# Side chain by side chain: a nanobody against ribosomal protein uL23

The target is large ribosomal subunit protein uL23 from Trichodesmium erythraeum.

Target sequence: MKLDSRDLVDIIKNPVVTEKATRLMELNQYTFDVDPRATKPMIKQVIEQIFEVKVIGINTLNLPRKKRRVGKYIGFKPRYKRAIVTLEDGEPIRKVLFPDL

Starting nanobody, numbered sequentially along its chain: QLQLVESGGGLVQAGGSMRLSCAASGSGINLFSGWHRQAPGKQRELVAAIAISSLTYDDSVKGRFTISRDNTKNTVYLQMNSLKVEDTAVYYCARLVLSNYRFEKYWGQGTQVTVSS

Modelled complex:
Amino acid sequence: MKLDSRDLVDIIKNPVVTEKATRLMELNQYTFDVDPRATKPMIKQVIEQIFEVKVIGINTLNLPRKKRRVGKYIGFKPRYKRAIVTLEDGEPIRKVLFPDL
Amino acid sequence: QLQLVESGGGLVQAGGSMRLSCAASGSGINLFSGWHRQAPGKQRELVAAIAISSLTYDDSVKGRFTISRDNTKNTVYLQMNSLKVEDTAVYYCARLVLSNYRFEKYWGQGTQVTVSS
């Protein structure tokens, strides 16, 4: 199965670079926000194709929805899925995220 | 934000050659560059792509098309050789860019390639 550029954008949304996420990089674990409909095989394929890395593990979790008030109505912001991707060697991703190091 | 300008399309005889160019202006780290095409009545399909170092080609163009880039000009090329009538399509350049910790996709306006027999 081939991925095109449409699938890449639709699946991954942003890298997560919080303090906790940055410490996970020492364990070759890299955190991304992804489309809530993305499956682990899809996330694996996208990450491996973009960054030219080998994914050896994926953990996903659904983030809690936050309430959003608009006048008298209460709704929810869109649900996000977070993926923690374990790599065999994360050097290619580190170079993209931190190109001056 | 990134702007993409495609050039190089036009009319060519079957068996001929043509080079498409996709110049980018703007900021961000380019993660993935690709050429897509859309023939009339068909879905847009990936033709060739270049990631950090690896190249991908659709089976129908493998051996005939070559994707390359010039980082000093921020330009990606598609060299098309041994063109066939079925290569006739609008060709679109696309880029996946990391900017401000977001992955963003940009498309060019498209350039027509017509291969006559």

Every structure and change in binding described here is a computed prediction rather than a measurement.

## Mutant 1: Ile52Arg

Problem: The starting nanobody is our first template, meaning the best design so far. Its CDR2 residue Ile52 rests against target Phe51 and Glu52, with a backbone hydrogen bond to the latter. What is the expected effect of Ile52Arg on binding?

Solution: Essentially none is expected, so the template stays. The arginine only grazes target Glu52, Pro92 and Lys95, and the contacts do not explain why losing the packing costs so little.

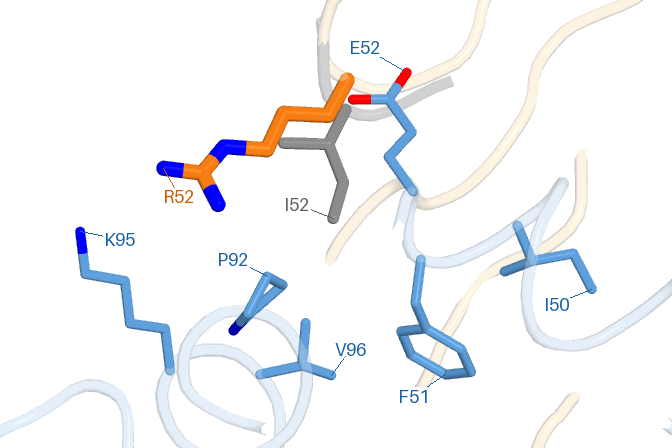
Ile52Arg near target Phe51, Glu52, Pro92 and Lys95, with the old side chain gray, the new one orange and target residues blue. In every panel, a dashed line is a polar contact in that particular model; the discussion ignores those that don't recur across predictions.

## Mutant 2: Asp58Phe

Problem: Asp58, in the binder's CDR2, just brushes target Lys2. How does predicted affinity change with Asp58Phe?

Solution: Predicted affinity falls, and no reliable bound arrangement emerges. One possible reason is that a bulky, oily ring suits this polar neighborhood less than a carboxylate does.

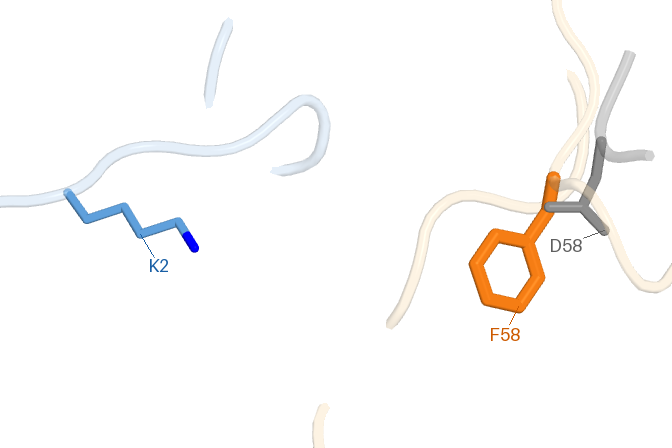
Asp58Phe, shown with target Lys2.

## Mutant 3: Phe103Tyr

Problem: Phe103 in CDR3 nestles among target Ile12, Lys13, Asn14, Pro15, Phe32 and Phe51, and its backbone hydrogen-bonds to that of Lys13. Would Phe103Tyr make the nanobody a poorer binder?

Solution: Yes, a poorer one is predicted, and its placement on the target is uncertain. Tyrosine adds only a hydroxyl, which may be hard to accommodate in this largely nonpolar site.

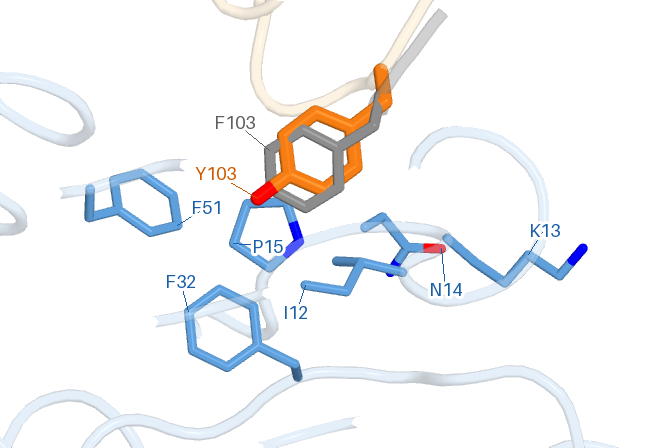
Phe103Tyr among target Ile12, Lys13, Asn14, Pro15, Phe32 and Phe51.

## Mutant 4: Phe103Lys

Problem: Phe103Lys replaces the same ring, seated against target Ile12, Pro15 and their neighbors, with a flexible, positively charged chain. Does the binder attach better?

Solution: No, it is predicted to attach about as before, and the template stays. The nanobody adopts a different pose, in which Lys103 forms a salt bridge with target Asp10. The result therefore does not show that the ring's original site accepts a charge.

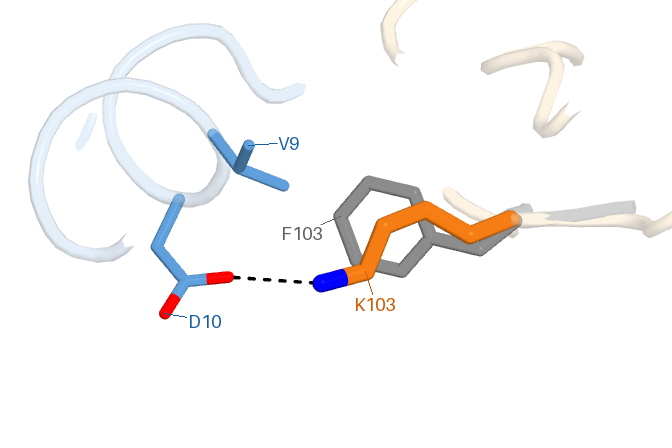
Phe103Lys with target Val9 and Asp10, the old binder laid onto the new pose.

## Mutant 5: Asp58Glu

Problem: Asp58Glu lengthens the CDR2 acid that skims target Lys2. What should this do to binding?

Solution: It is expected to make little difference and is not kept. Glu58 finds no lasting partner, and framework His36 loses a hydrogen bond to target Ser5. Retaining the charge may be why glutamate is tolerated where phenylalanine is not.

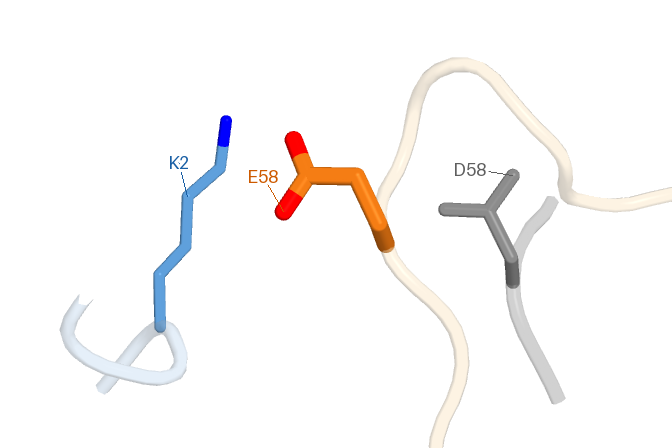
Asp58Glu, shown with target Lys2.

## Mutant 6: Ala51Tyr

Problem: Ala51 in CDR2 hardly reaches target Gln49, Ile50 and Glu52. How does predicted affinity respond to Ala51Tyr?

Solution: Predicted affinity rises, and this mutant becomes the template. Tyr51 lies against the target's helical Gln49 and Ile50 and hydrogen-bonds to Gln49. Elsewhere, binder Ile29 gains contact with target Pro99, while binder Phe32 leaves target Leu8 and binder His36 loses packing and a hydrogen bond with target Ser5. The ring probably covers surface that a methyl group cannot, outweighing those losses.

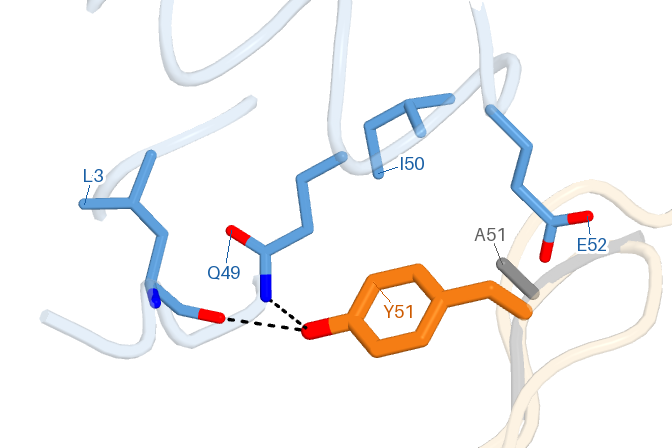
Ala51Tyr with target Leu3, Gln49, Ile50 and Glu52.

## Mutant 7: Tyr51Val

Problem: Suppose Tyr51Val swaps the new ring, which engages target Gln49 and Ile50, for a short, branched side chain. Would binding be poorer?

Solution: Yes, it is predicted to be far poorer, with no convincing pose. Valine is hydrophobic, but it presumably lacks the reach to replace the ring, and its side chain cannot hydrogen-bond.

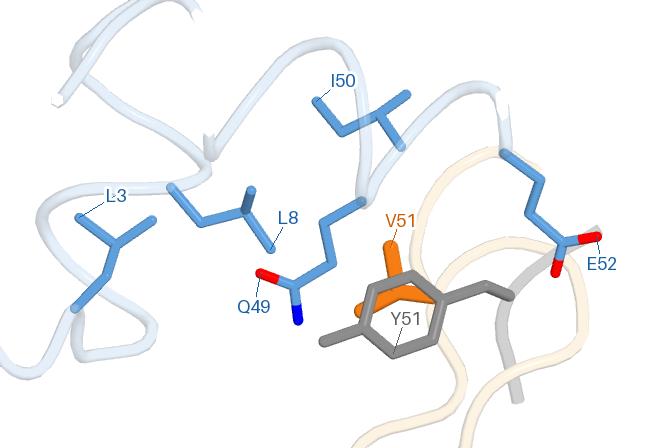
Tyr51Val with target Leu8, Gln49, Ile50 and Glu52.

## Mutant 8: Leu31Met

Problem: Leu31 in CDR1 presses into a hydrophobic patch formed by target Ile50, Phe51 and Val96. After Leu31Met, does the binder attach better?

Solution: No, it is predicted to attach less well, and its position is unsettled. Methionine is also nonpolar, so the patch may prefer a compact, branched shape to a longer, floppier one.

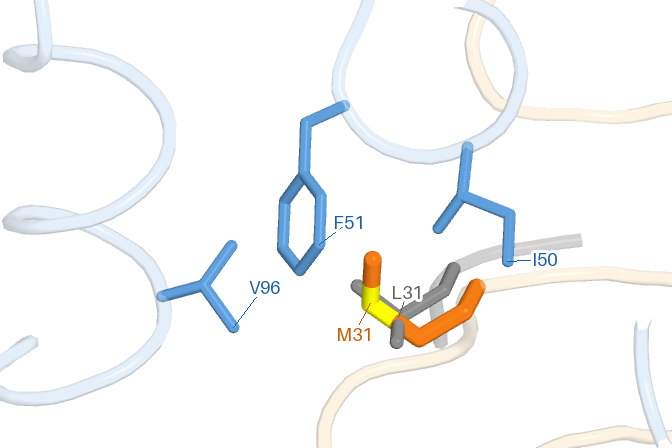
Leu31Met with target Ile50, Phe51 and Val96.

## Mutant 9: Phe103Gln

Problem: Binder Phe103 still contacts target Ile12 through Pro15, along with target Phe32 and Phe51. What effect is expected from Phe103Gln?

Solution: It is expected to diminish binding greatly. No dependable complex emerges, but a polar amide is likely a poor substitute for a broad hydrophobic face. Unlike lysine, glutamine shows no sign of a compensating pose.

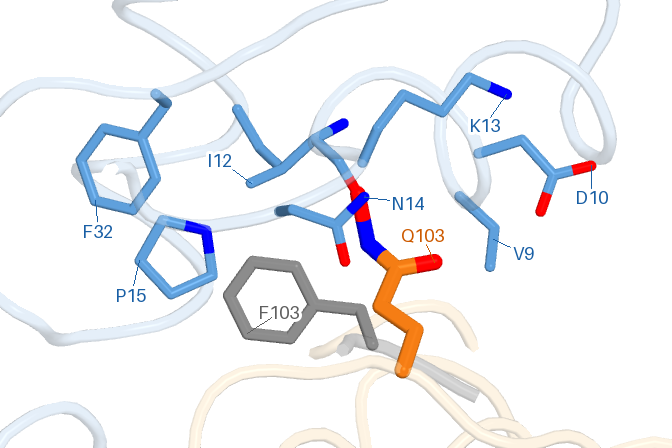
Phe103Gln with target Ile12, Lys13, Asn14, Pro15 and Phe32.

## Mutant 10: Phe32Leu

Problem: The binder's own Phe32, in CDR1, leans on target Ser5 in this template. What happens to predicted affinity with Phe32Leu?

Solution: Predicted affinity falls, and the nanobody cannot be placed with confidence. The modest serine contact hardly explains this, though the ring might also help support CDR1.

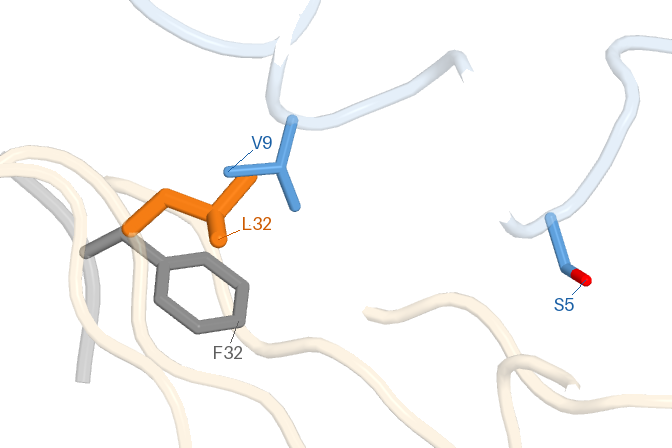
Binder Phe32Leu with target Ser5 and Val9.

## Mutant 11: Phe103Ile

Problem: Phe103Ile keeps this CDR3 position hydrophobic but removes the ring that spans target Ile12 through Pro15, Phe32 and Phe51. Would the nanobody become a poorer binder?

Solution: Yes, a poorer one, by prediction. Ile103 holds on to target Pro15 alone. The penalty is milder than with glutamine, suggesting that hydrophobicity helps but that filling this site also takes the ring's size and shape.

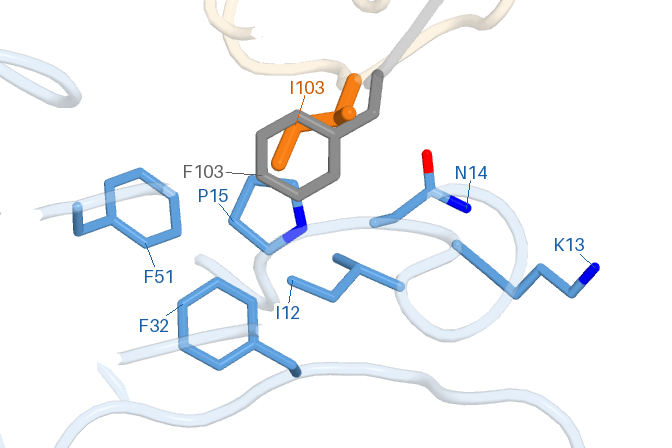
Phe103Ile with target Ile12, Pro15, Phe32 and Phe51.

## Mutant 12: Leu98Tyr

Problem: Leu98 in CDR3 sits against target Pro15, Val96 and Leu97. Does the binder attach better after Leu98Tyr?

Solution: Yes, it is predicted to attach better, and the template now carries Ala51Tyr/Leu98Tyr. Tyr98 keeps the packing against target Pro15 and Leu97 and adds a hydrogen bond to the Leu97 backbone. Binder Phe103 also reaches Leu97, although binder Ile29 and Leu31 lose touch with target Pro99 and Val96, respectively. The gain plausibly comes from adding a polar anchor while retaining a nonpolar surface.

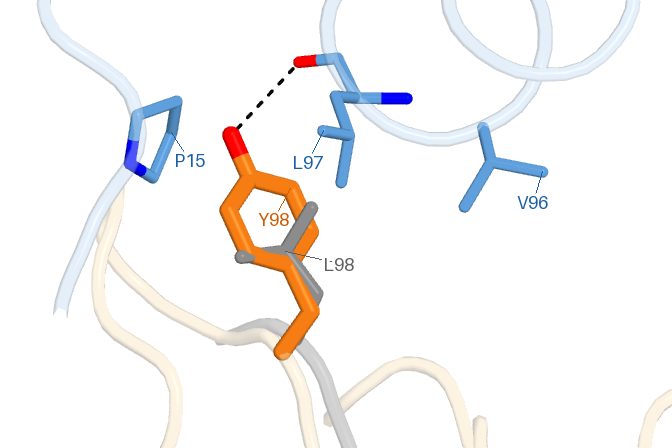
Leu98Tyr with target Pro15, Val96 and Leu97.

## Mutant 13: Tyr51Val

Problem: In the updated template, binder Tyr51 still covers target Gln49 and Ile50, now without its hydrogen bond. What is the expected effect of Tyr51Val here?

Solution: Binding is expected to diminish sharply. Val51 touches only target Ile50, and renewed contact between binder Phe32 and target Leu8 does not compensate. This suggests that tyrosine's advantage over valine goes beyond hydrogen bonding.

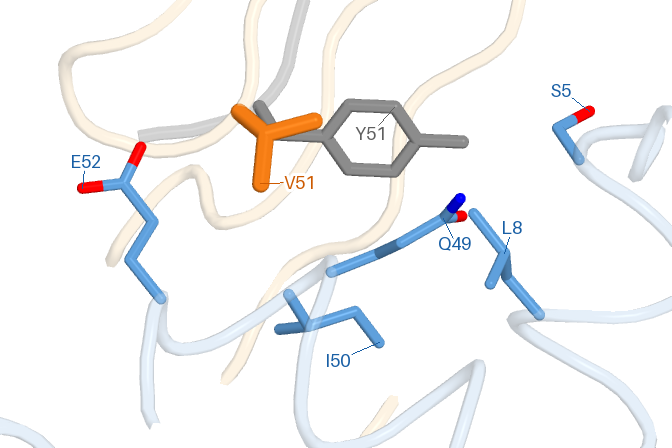
Tyr51Val with target Ser5, Leu8, Gln49 and Ile50.

## Mutant 14: Leu31Ile

Problem: Binder Leu31 now rests on target Ile50 and Phe51. How does predicted affinity change when Leu31Ile moves the side chain's branch point?

Solution: Predicted affinity holds steady, and the template keeps leucine. Ile31 retains only target Ile50. Binder Ile52 gains contact with target Val96, while binder Ser53 loses its backbone hydrogen bond to target Glu52 and binder Phe103 parts from target Phe51. A branched hydrophobe of the same size seems to serve about equally well.

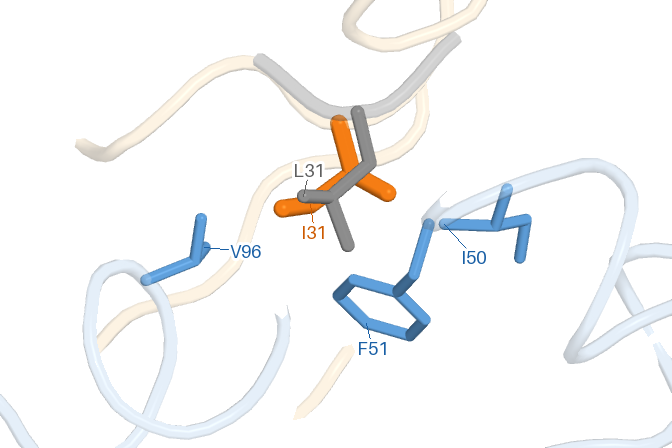
Leu31Ile with target Ile50, Phe51 and Val96.

## Mutant 15: Tyr51Gly

Problem: Suppose Tyr51Gly removes the CDR2 side chain lying across target Gln49 and Ile50. Would this be a poorer binder?

Solution: Yes, the prediction is for a poorer one. Gly51 merely skims target Glu52, but binder Ile52 gains a backbone hydrogen bond to that residue and binder Leu96 meets target Ile50. These adjustments may explain why glycine costs less than valine, which size alone would not suggest.

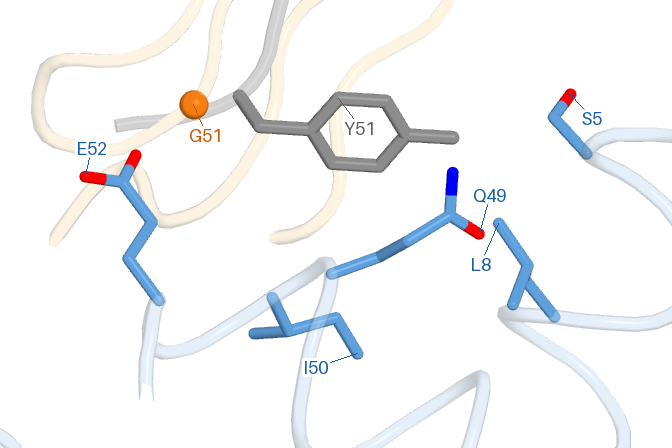
Tyr51Gly with target Gln49, Ile50 and Glu52.

## Mutant 16: Ile52Arg

Problem: In the current template, binder Ile52 has only glancing contact with target Ile50, Phe51 and Glu52. With Ile52Arg, does the nanobody attach better?

Solution: Yes, it is predicted to attach better, and the substitution joins the template. Arg52 hydrogen-bonds to the backbone of target Phe51 and lies along Glu52, though binder Ser54 loses its backbone hydrogen bond to that glutamate. No salt bridge appears, but the opposite charges may help. The same substitution is neutral in mutant 1, so the tyrosines added since have probably altered how CDR2 meets the target.

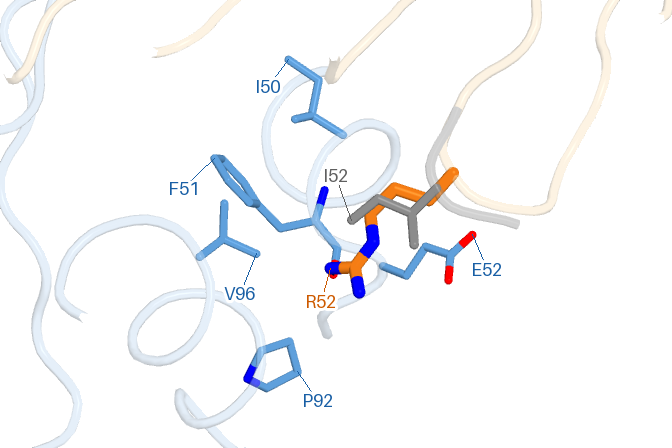
Ile52Arg with target Ile50, Phe51, Glu52, Pro92 and Val96.

## Mutant 17: Leu31Gly

Problem: Leu31Gly strips away the CDR1 side chain that contacts target Ile50 and Phe51. What is it expected to do to binding?

Solution: It is expected to weaken binding severely, and no trustworthy pose remains. Glycine likely leaves the hydrophobic patch uncovered and loosens the loop, which would explain a heavier penalty than methionine's.

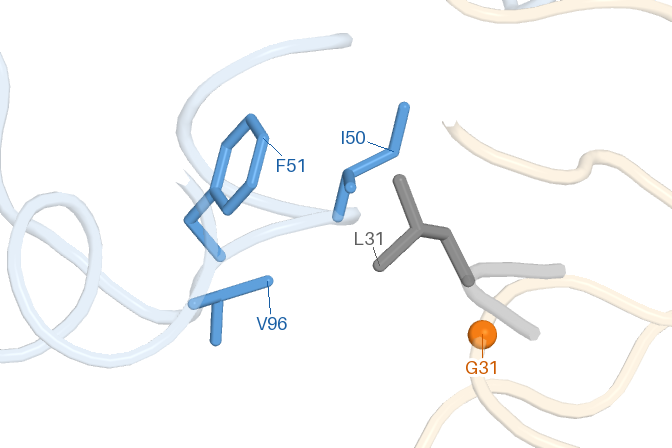
Leu31Gly laid onto the earlier design's pose, with target Ile50, Phe51 and Val96.

## Mutant 18: Tyr98Val

Problem: Binder Tyr98 fits against target Pro15 and Leu97 and hydrogen-bonds to the latter's backbone. How does Tyr98Val change predicted affinity?

Solution: Predicted affinity falls steeply. Val98 contacts target Val96 and Leu97, but the Pro15 contact and the hydrogen bond are gone. Binder Phe103 trades its backbone bond with target Lys13 for one with Asn14, binder Tyr101 gains target Leu97, and framework Leu46 loses target Asp7. Valine appears too short to bridge Pro15 and Leu97 as leucine and tyrosine do.

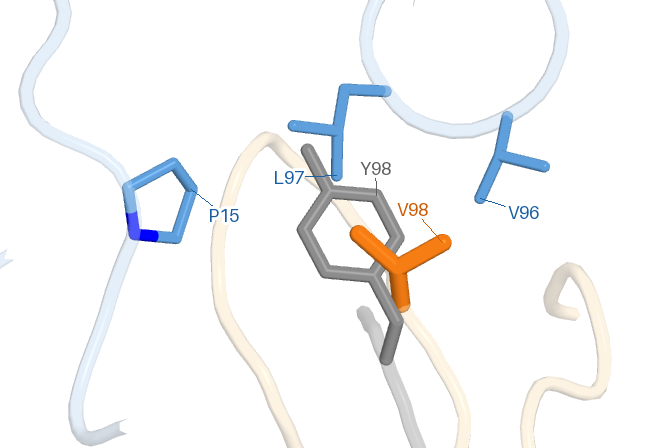
Tyr98Val with target Pro15, Val96 and Leu97.

## What this target wants from a binder

The best design overall is mutant 16, carrying Ala51Tyr/Ile52Arg/Leu98Tyr. It is predicted to bind far better than the starting nanobody, with moderate confidence in the modelled interface.

Final sequence: QLQLVESGGGLVQAGGSMRLSCAASGSGINLFSGWHRQAPGKQRELVAAIYRSSLTYDDSVKGRFTISRDNTKNTVYLQMNSLKVEDTAVYYCARLVYSNYRFEKYWGQGTQVTVSS

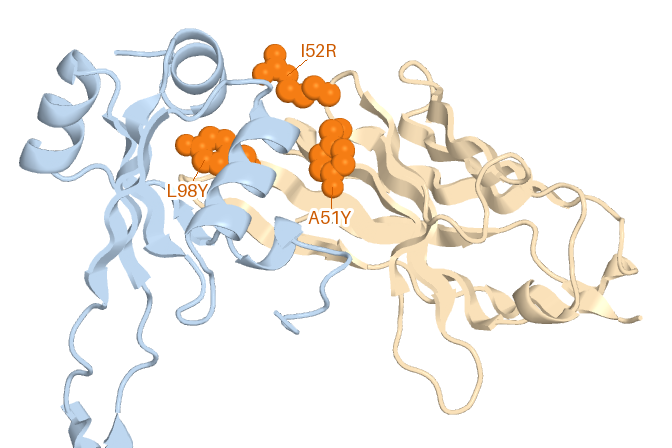
The final complex, with the target pale blue, the binder pale orange and the Ala51Tyr/Ile52Arg/Leu98Tyr side chains as orange spheres.

The predictions favor well-fitted hydrophobic and aromatic side chains, supported by hydrogen bonds to the target's backbone. In CDR3, that means phenylalanine at 103 for the site around target Ile12, Pro15, Phe32 and Phe51, and tyrosine at 98 to span target Pro15 and Leu97.

Along target Gln49 to Glu52, they favor tyrosine at binder position 51, leucine or isoleucine at 31 and, with both tyrosines present, arginine at 52. Binder position 32 does better with phenylalanine than leucine, and 58 with an acid than a ring. In the final model, binder Asp58 forms a salt bridge with target Arg6, and binder Lys105, which is never varied, pairs with target Asp7 and Asp10.

The predictions argue most strongly against valine at binder positions 51 and 98, glycine at 31 and glutamine at 103. Even the conservative-looking Phe103Tyr and Leu31Met lower predicted affinity, so shape appears to matter here alongside chemical class.